Nanobody design against Truepera ribonuclease VapC

A helical phenylalanine, offering both its ring and its backbone to a partner, marks this site on the target, ribonuclease VapC from Truepera sp. Nonpolar side chains and several arginines surround it.

Target sequence: MPKRYLLDTDLLIAAFRVNRKAVSFMAGLTGDQLVCSTVTYIEVAAGEFRRDPRRDQTLRDMFQGFTLVPLSEEIAKRAGREVVRIGSAVAKLRSGDLAIGATALVERRTLVTRNVKHFALIPGLKIEDWSE

Starting nanobody: QVQLVESGGGLVQPGGSLRLSCAASGFDKIIDHMGWYRQAPGKQRELVARFYFDGTINYADSVKGRFTISGDNAKNTVYLQMNSLKPEDTAVYYCNALILRLGDDILAFFYWGQGTQVTVSS

Predicted structure:
């Protein structure tokens, strides 16, 4: 069975910007593996709107064929549990990372990211480094 | 809206041939390449062949000499001629495309078709 992935923001930005390794990783994915959090959508959208506020169509094109996993009550609850489990080290995570990691845990998906050390702080999270 | 439409799959006996096609539509951008990937039950998706619209071609080792990929730039279409088919070639075949938007910045967009079943059996 193909791996169940959740695709992190760093992979998608790199791929959309024609980074060779990111493009190669994306080329190996099935449509069922094009899955990311709505938090990732926020982060990509912010980058595009900083470049040009009229990039709605660009964003639609970028995410065509993707499944967006919303930040549900269940995922938010899981993120809250992880804050307690991680303790003071949670300050090392960016605000969106915890939500993305909790999404991967609830959805039982392997998170694909270069930020292995940061996401490794979240207990039980399976991580695959797309740059290797 | 960009669409990739595959056709040409089906049931064929070992040693037989099939020709797959994939047409891209709904865009005003440049196609960098189109390719064919396949996924057998319980296996990971693997590259079969890739056609770059500059003429460069790549094949997986397992299909070299049996499969031929070609492209028609005017129709934004690629074809996969599959000869000497074996039971091991049984899979869903997916078309994909990398499409570039040129401008102030360069963006890549990734599209996949829904797949077409190829079954090689007696």
């Amino acid at each position: 069975m193909p791996k169940r992935y959740l695709l992190d923001t760093d992979l998608l930005i790199a791929a959309f910007r024609v980074n060779r390794k990111a493009v190669s990783f994306m080329a190996g994915l099935t449509g069922d593996q094009l899955v990311c959090s709505t938090v990732t959508y926020i982060e990509v959208a912010a980058g595009e709107f900083r470049r040009d506020p009229r990039r709605d169509q660009t964003l639609r094109d970028m995410f065509q064929g993707f499944t967006l996993v919303p930040l549900s009550e269940e995922i938010a609850k899981r993120a809250g549990r992880e804050v307690v489990r991680i303790g003071s080290a949670v300050a090392k995570l960016r605000s969106g990372d915890l939500a993305i990691g909790a999404t991967a845990l609830v959805e039982r998906r392997t998170l694909v990211t270069r930020n292995v050390k940061h996401f490794a702080l979240i207990p039980g999270l399976k991580i695959e480094d797309w740059s290797e | 809206q960009v669409q990739l439409v595959e056709s040409g799959g089906g049931l064929v006996q070992p040693g037989g041939s099939l020709r797959l096609s994939c047409a891209a539509s709904g865009f005003d951008k440049i196609i960098d390449h189109m390719g064919w990937y396949r996924q057998a039950p319980g296996k990971q998706r693997e590259l079969v062949a890739r056609f770059y619209f500059d003429g460069t071609i790549n094949y997986a080792d397992s299909v070299k000499g049996r499969f031929t990929i070609s492209g028609d730039n005017a129709k934004n279409t690629v074809y996969l001629q599959m000869n000497s088919l074996k039971p091991e070639d049984t899979a869903v075949y997916y078309c994909n495309a990398l499409i570039l938007r040129l401008g102030d910045d360069i963006l890549a967009f990734f599209y996949w078709g829904q797949g077409t079943q190829v079954t090689v059996s007696s």

Numbering is sequential along each chain and follows no antibody scheme. Every structure and binding outcome here is computed, and nothing is measured.

At the start, the binder's CDR3 loop lays Ala108 and Phe110 against that phenylalanine, target Phe16, while framework residues Arg45 and Trp112 meet target Thr30 and Leu29. Each candidate is made from, and compared with, the best design so far, called the incumbent. Swaps are always in the binder.

When you put Tyr111Gln into CDR3, predicted affinity falls sharply. The tyrosine rests against target Gln64, whereas the glutamine candidate has no reliable placement on the target. A flexible amide may be a poor substitute for the broad face of a ring.

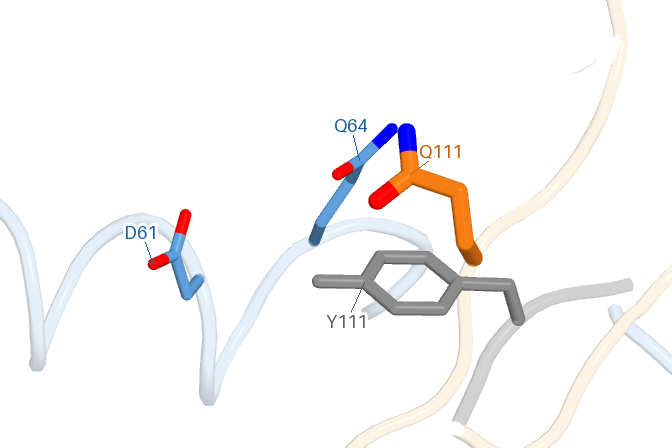
Binder swap Tyr111Gln near target Asp61 and Gln64, with the old side chain gray, the new one orange and target residues blue. The close-ups each come from a single predicted structure, whose polar contacts are dashed; the text counts only contacts that most of the models share.

Introduced together into the incumbent, Ile106Arg and Phe110Glu produce a large loss in predicted binding. In CDR3, Ile106 only grazes target Phe16, Arg17 and Val18, while Phe110 nestles against target Ala15, Phe16 and Met26. No dependable complex emerges. A carboxylate on that nonpolar patch could be costly, as could a positive charge near target Arg17.

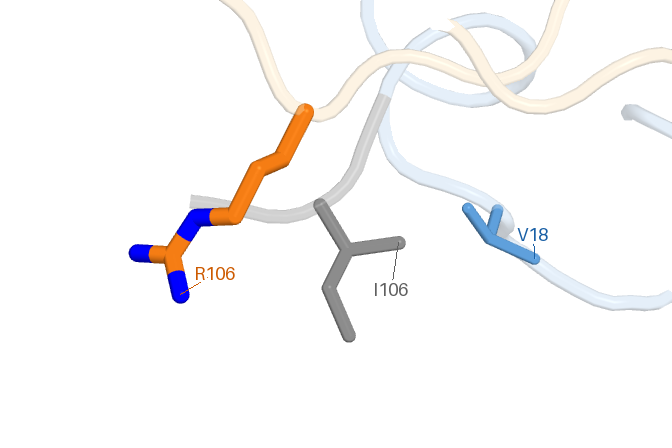
Binder swap Ile106Arg near target Val18, with the candidate overlaid on the incumbent's pose.

The binder with Ile31Val and Ala108Ser should bind less avidly than the incumbent, by prediction. Ile31 in CDR1 has no lasting target contact. Ala108 lies against target Phe16, and their backbones share a hydrogen bond. The candidate's pose is uncertain; a hydroxyl may suit that spot poorly, though the CDR1 swap could also contribute.

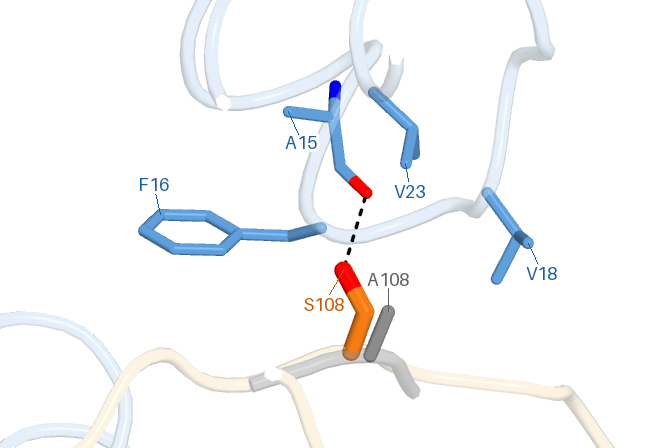
Binder swap Ala108Ser beside target Ala15, Phe16, Val18 and Val23.

Adding Tyr111Thr is expected to make binding much weaker. The ring that meets target Gln64 gives way to a short, branched side chain, and the binder finds no settled position. With glutamine and threonine both failing here, the size or flatness of tyrosine seems to matter.

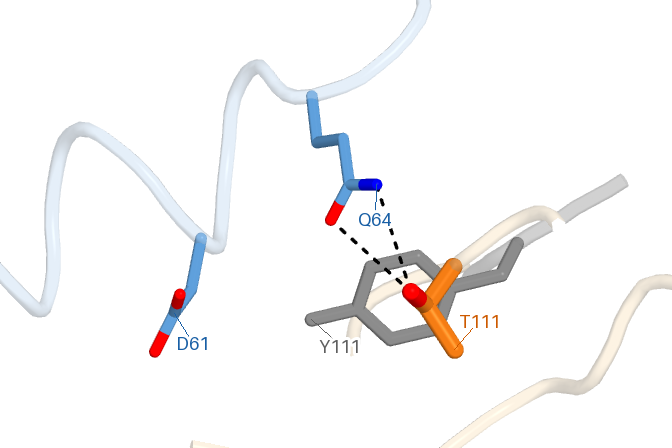
Binder swap Tyr111Thr near target Asp61 and Gln64.

When you put Asp105Pro and Ile106Gly into CDR3, modelled affinity drops steeply. Asp105 forms salt bridges with target Arg17 and Arg55, despite sitting near the like charge of target Glu48, and Ile106 makes only glancing contact. The candidate cannot be placed with confidence. Losing the charge may hurt, and a rigid proline beside a flexible glycine may reshape the loop.

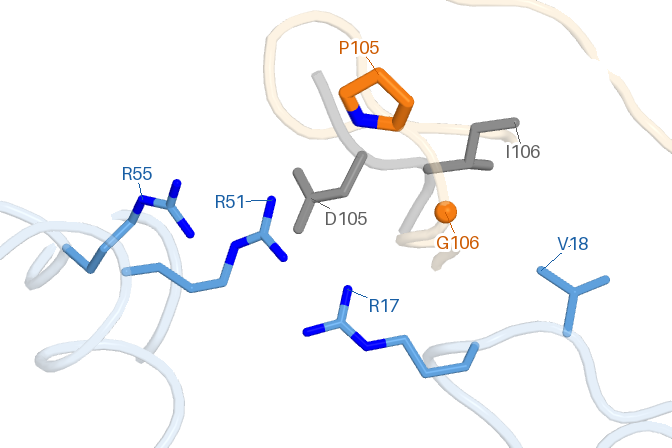
Binder swaps Asp105Pro and Ile106Gly among target Arg17, Val18, Arg51 and Arg55.

Introduced into the incumbent, still the starting design, Asn96Ile and Ile106Pro produce a gain in predicted binding. At the base of CDR3, Ile96 presses against target Ala27, which asparagine only brushes. Pro106 replaces light contact with a backbone hydrogen bond to target Arg17. In the framework, Tyr37 now meets target Gly28, and Gly42 and Arg45 hydrogen-bond to the backbones of target Met1 and Leu29, respectively. Binder Asp105 loses its salt bridge to target Arg55. Added nonpolar contact and a stiffer loop are both plausible causes, and both swaps carry forward.

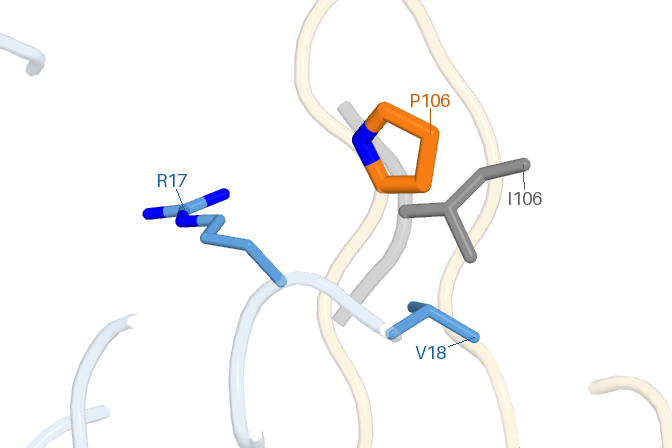
Binder swap Ile106Pro beside target Arg17 and Val18.

The binder with Phe109Leu is predicted to bind less avidly than the new incumbent. The CDR3 phenylalanine spans target Thr58, Asp61 and Met62, but leucine misses Thr58. Binder Gly42 and Gln44 also lose hold of target Met1 and Pro2, suggesting that the larger ring helps seat the whole domain.

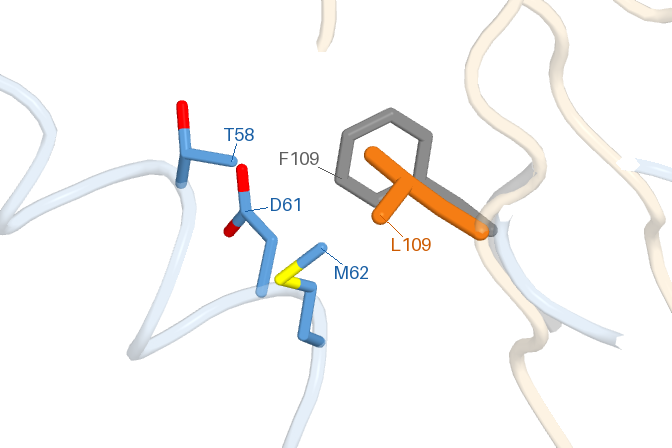
Binder swap Phe109Leu beside target Thr58, Asp61 and Met62.

Adding Pro106Glu and Tyr111Gln should make modelled binding far weaker. The incumbent's Pro106 has its backbone bond to target Arg17, and Tyr111 now only skims target Gln64. The candidate yields no trustworthy pose. Since Tyr111Gln is damaging alone in the starting design, this says little about glutamate at 106.

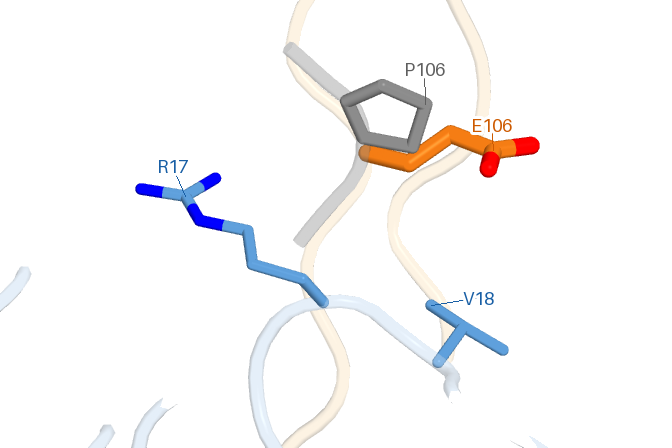
Binder swap Pro106Glu beside target Arg17 and Val18.

When you put Asp32Leu and Ala108Ser into the binder, computed affinity falls a long way. Leucine cannot keep the salt bridge from CDR1 Asp32 to target Arg20, and serine again adds polarity where alanine meets target Phe16. The bound arrangement is unresolved, and either swap could be responsible.

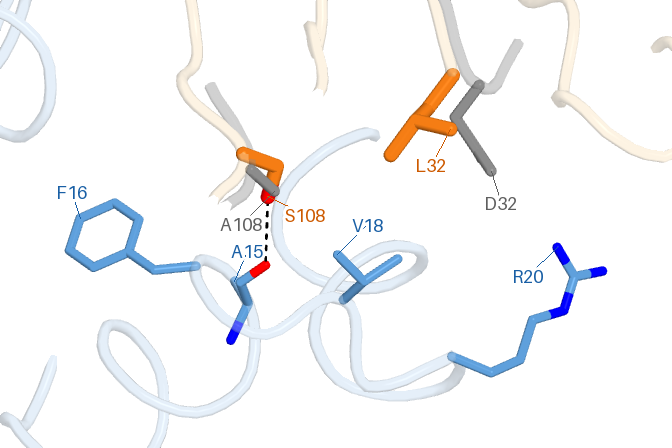
Binder swaps Ala108Ser and Asp32Leu with target Ala15, Phe16, Val18 and Arg20.

Introduced into the incumbent, Leu98Val produces a large gain in predicted binding. Both side chains sit against target Val23 from this CDR3 position. Elsewhere, binder Arg50 gains a hydrogen bond to target Ser24, and binder Leu107 leaves target Arg17. The compact, beta-branched valine may let the surfaces fit more closely, though the contacts hardly explain so large an effect. Val98 is kept.

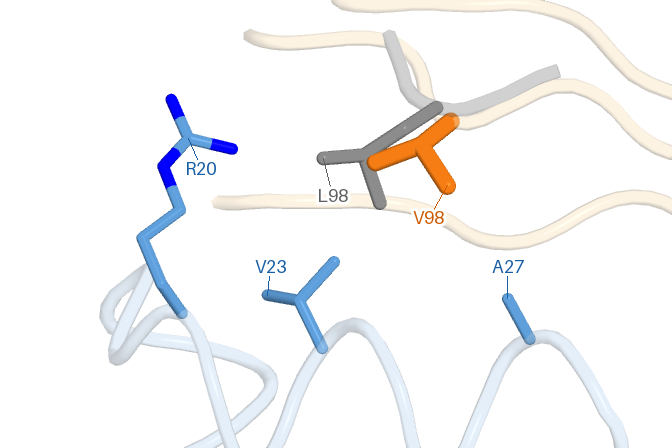
Binder swap Leu98Val near target Arg20, Val23 and Ala27.

The binder with Ile99Leu and Asp105Glu is expected to bind more avidly than the incumbent. Neither residue at CDR3 position 99 touches the target steadily. Glu105 retains what aspartate has by this stage, a backbone hydrogen bond to target Arg17 and a salt bridge with target Arg51, but loses the close packing against Arg51. The bond from binder Arg50 to target Ser24 also goes. These contacts do not explain the gain, and the swaps carry forward as a pair.

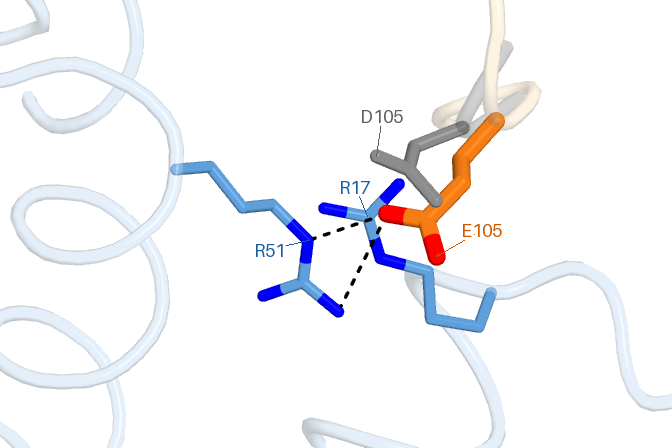
Binder swap Asp105Glu with target Arg17 and Arg51.

Adding Ala108Asp and Tyr111Gly is predicted to weaken binding greatly. One puts a charge where alanine meets target Phe16, and the other removes the ring lying against target Gln64. No convincing complex forms in the model. Both changes look unfavorable, but their shares cannot be separated.

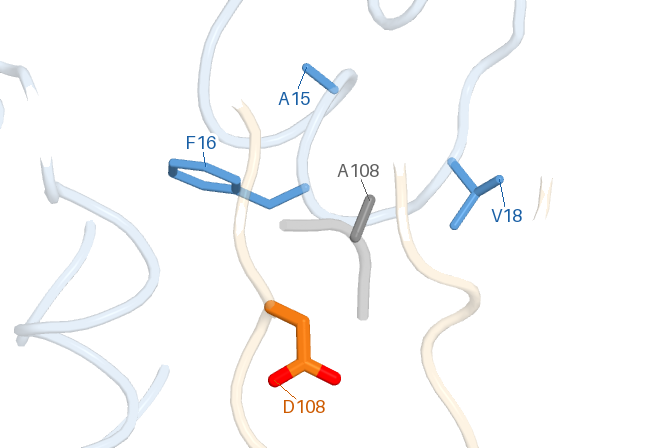
Binder swap Ala108Asp near target Ala15, Phe16 and Val18, with the candidate overlaid on the incumbent's pose.

When you put Pro106Phe and Leu107Phe into CDR3, predicted affinity falls heavily. Phe106 merely brushes target Phe16, Arg17 and Val18, and binder positions 105 and 106 both lose their backbone bonds to Arg17. Phe107 keeps target Met62 but trades target Phe16 for Glu48, while binder Arg45 loses its bond to target Leu29. The bulky rings probably shift the loop out of register.

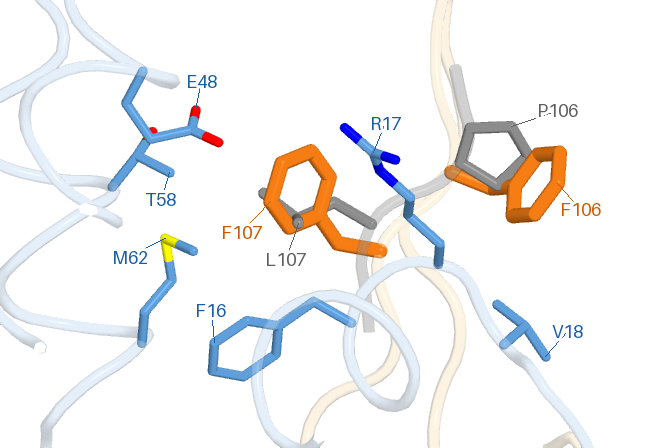
Binder swaps Pro106Phe and Leu107Phe among target Phe16, Arg17, Val18, Glu48, Thr58 and Met62.

Introduced into the incumbent, Val98His produces a large loss in computed binding. Histidine still contacts target Val23, and binder Leu107 regains target Arg17, but the salt bridge from binder Asp32 to target Arg20 breaks. Leucine and histidine both trail valine, which suggests that this spot has room only for a compact side chain.

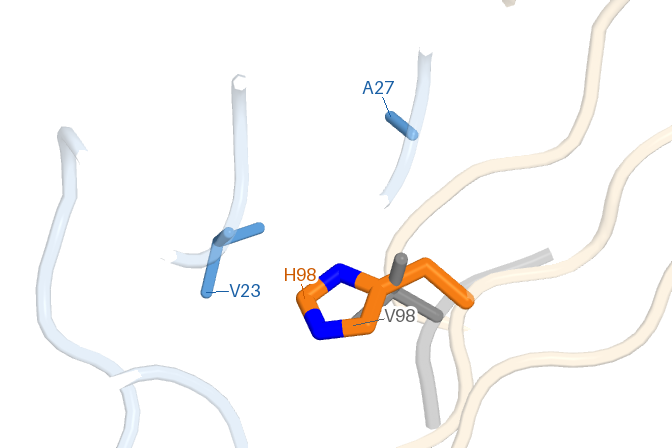
Binder swap Val98His beside target Val23 and Ala27.

The binder with Tyr52Val should, in the model, bind far less avidly than the incumbent. This CDR2 tyrosine only grazes target Arg20, valine makes no persistent contact, and binder Arg45 gains packing against target Leu29. Such small contact changes do not account for the loss. The ring may support neighboring binder loops.

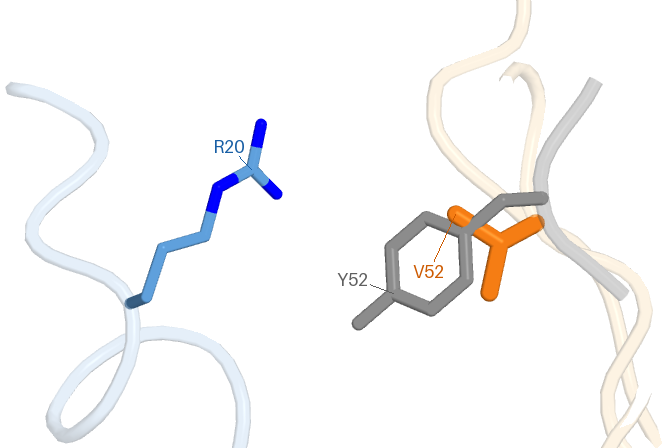
Binder swap Tyr52Val near target Arg20.

Adding Tyr52Arg and Phe110Ile is expected to make binding weaker. Arg52 brings a like charge close to target Arg20. Ile110 keeps target Val23 and Met26 and adds Ala27, but gives up Ala15 and Phe16. Binder Leu107 and Ala108 pick up contact with target Arg17 and Val18, yet the backbone bonds to Arg17 disappear, as does the bond from binder Arg45 to target Leu29. Repulsion, the missing ring or both may be the cause, and the incumbent stays.

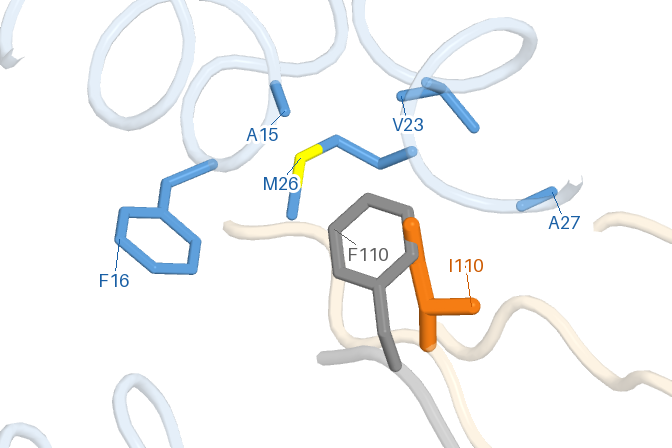
Binder swap Phe110Ile among target Ala15, Phe16, Val23, Met26 and Ala27.

The best design overall carries Asn96Ile, Leu98Val, Ile99Leu, Asp105Glu and Ile106Pro. It is predicted to bind far better than the start, with a confidently modelled interface.

Final sequence: QVQLVESGGGLVQPGGSLRLSCAASGFDKIIDHMGWYRQAPGKQRELVARFYFDGTINYADSVKGRFTISGDNAKNTVYLQMNSLKPEDTAVYYCIAVLLRLGDEPLAFFYWGQGTQVTVSS

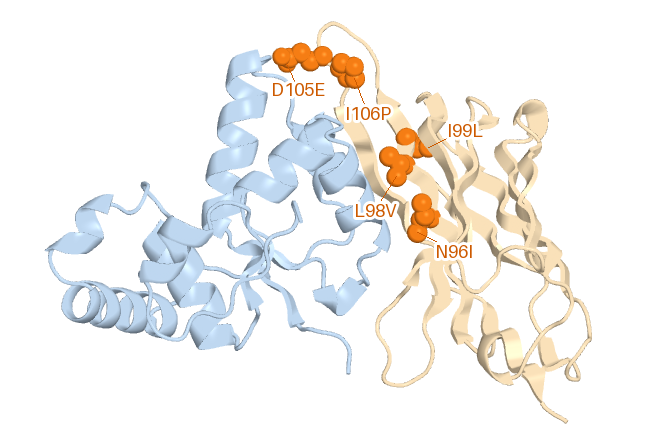
The whole final complex, with the target pale blue, the binder pale orange and side chains that differ from the start as orange spheres.

Against this target, the predictions favor a largely nonpolar CDR3. Binder Leu107, a small Ala108 and Phe110 gather around target Phe16, while Ile96 and a compact Val98 cover target Ala27 and Val23. Single swaps support valine at 98, phenylalanine at 109 across target Thr58, Asp61 and Met62, and tyrosines at 111 and 52, modest though the tyrosines' contacts look. The preferences at 96, 99, 105 to 108 and 110 rest on paired swaps and are less certain.

Around that core, the favored design places acidic binder residues 32 and 105 opposite target Arg20 and Arg51, and uses the backbone of Glu105 and Pro106 to hold target Arg17. Framework residues Tyr37, Gly42, Gln44, Arg45 and Trp112 extend the interface over the target's N-terminus and the stretch around its Leu29. The predictions argue against polar or charged side chains at binder positions 108 and 110, extra bulk at 98 or at 106 and 107 together, and removal of the aromatic rings at the interface.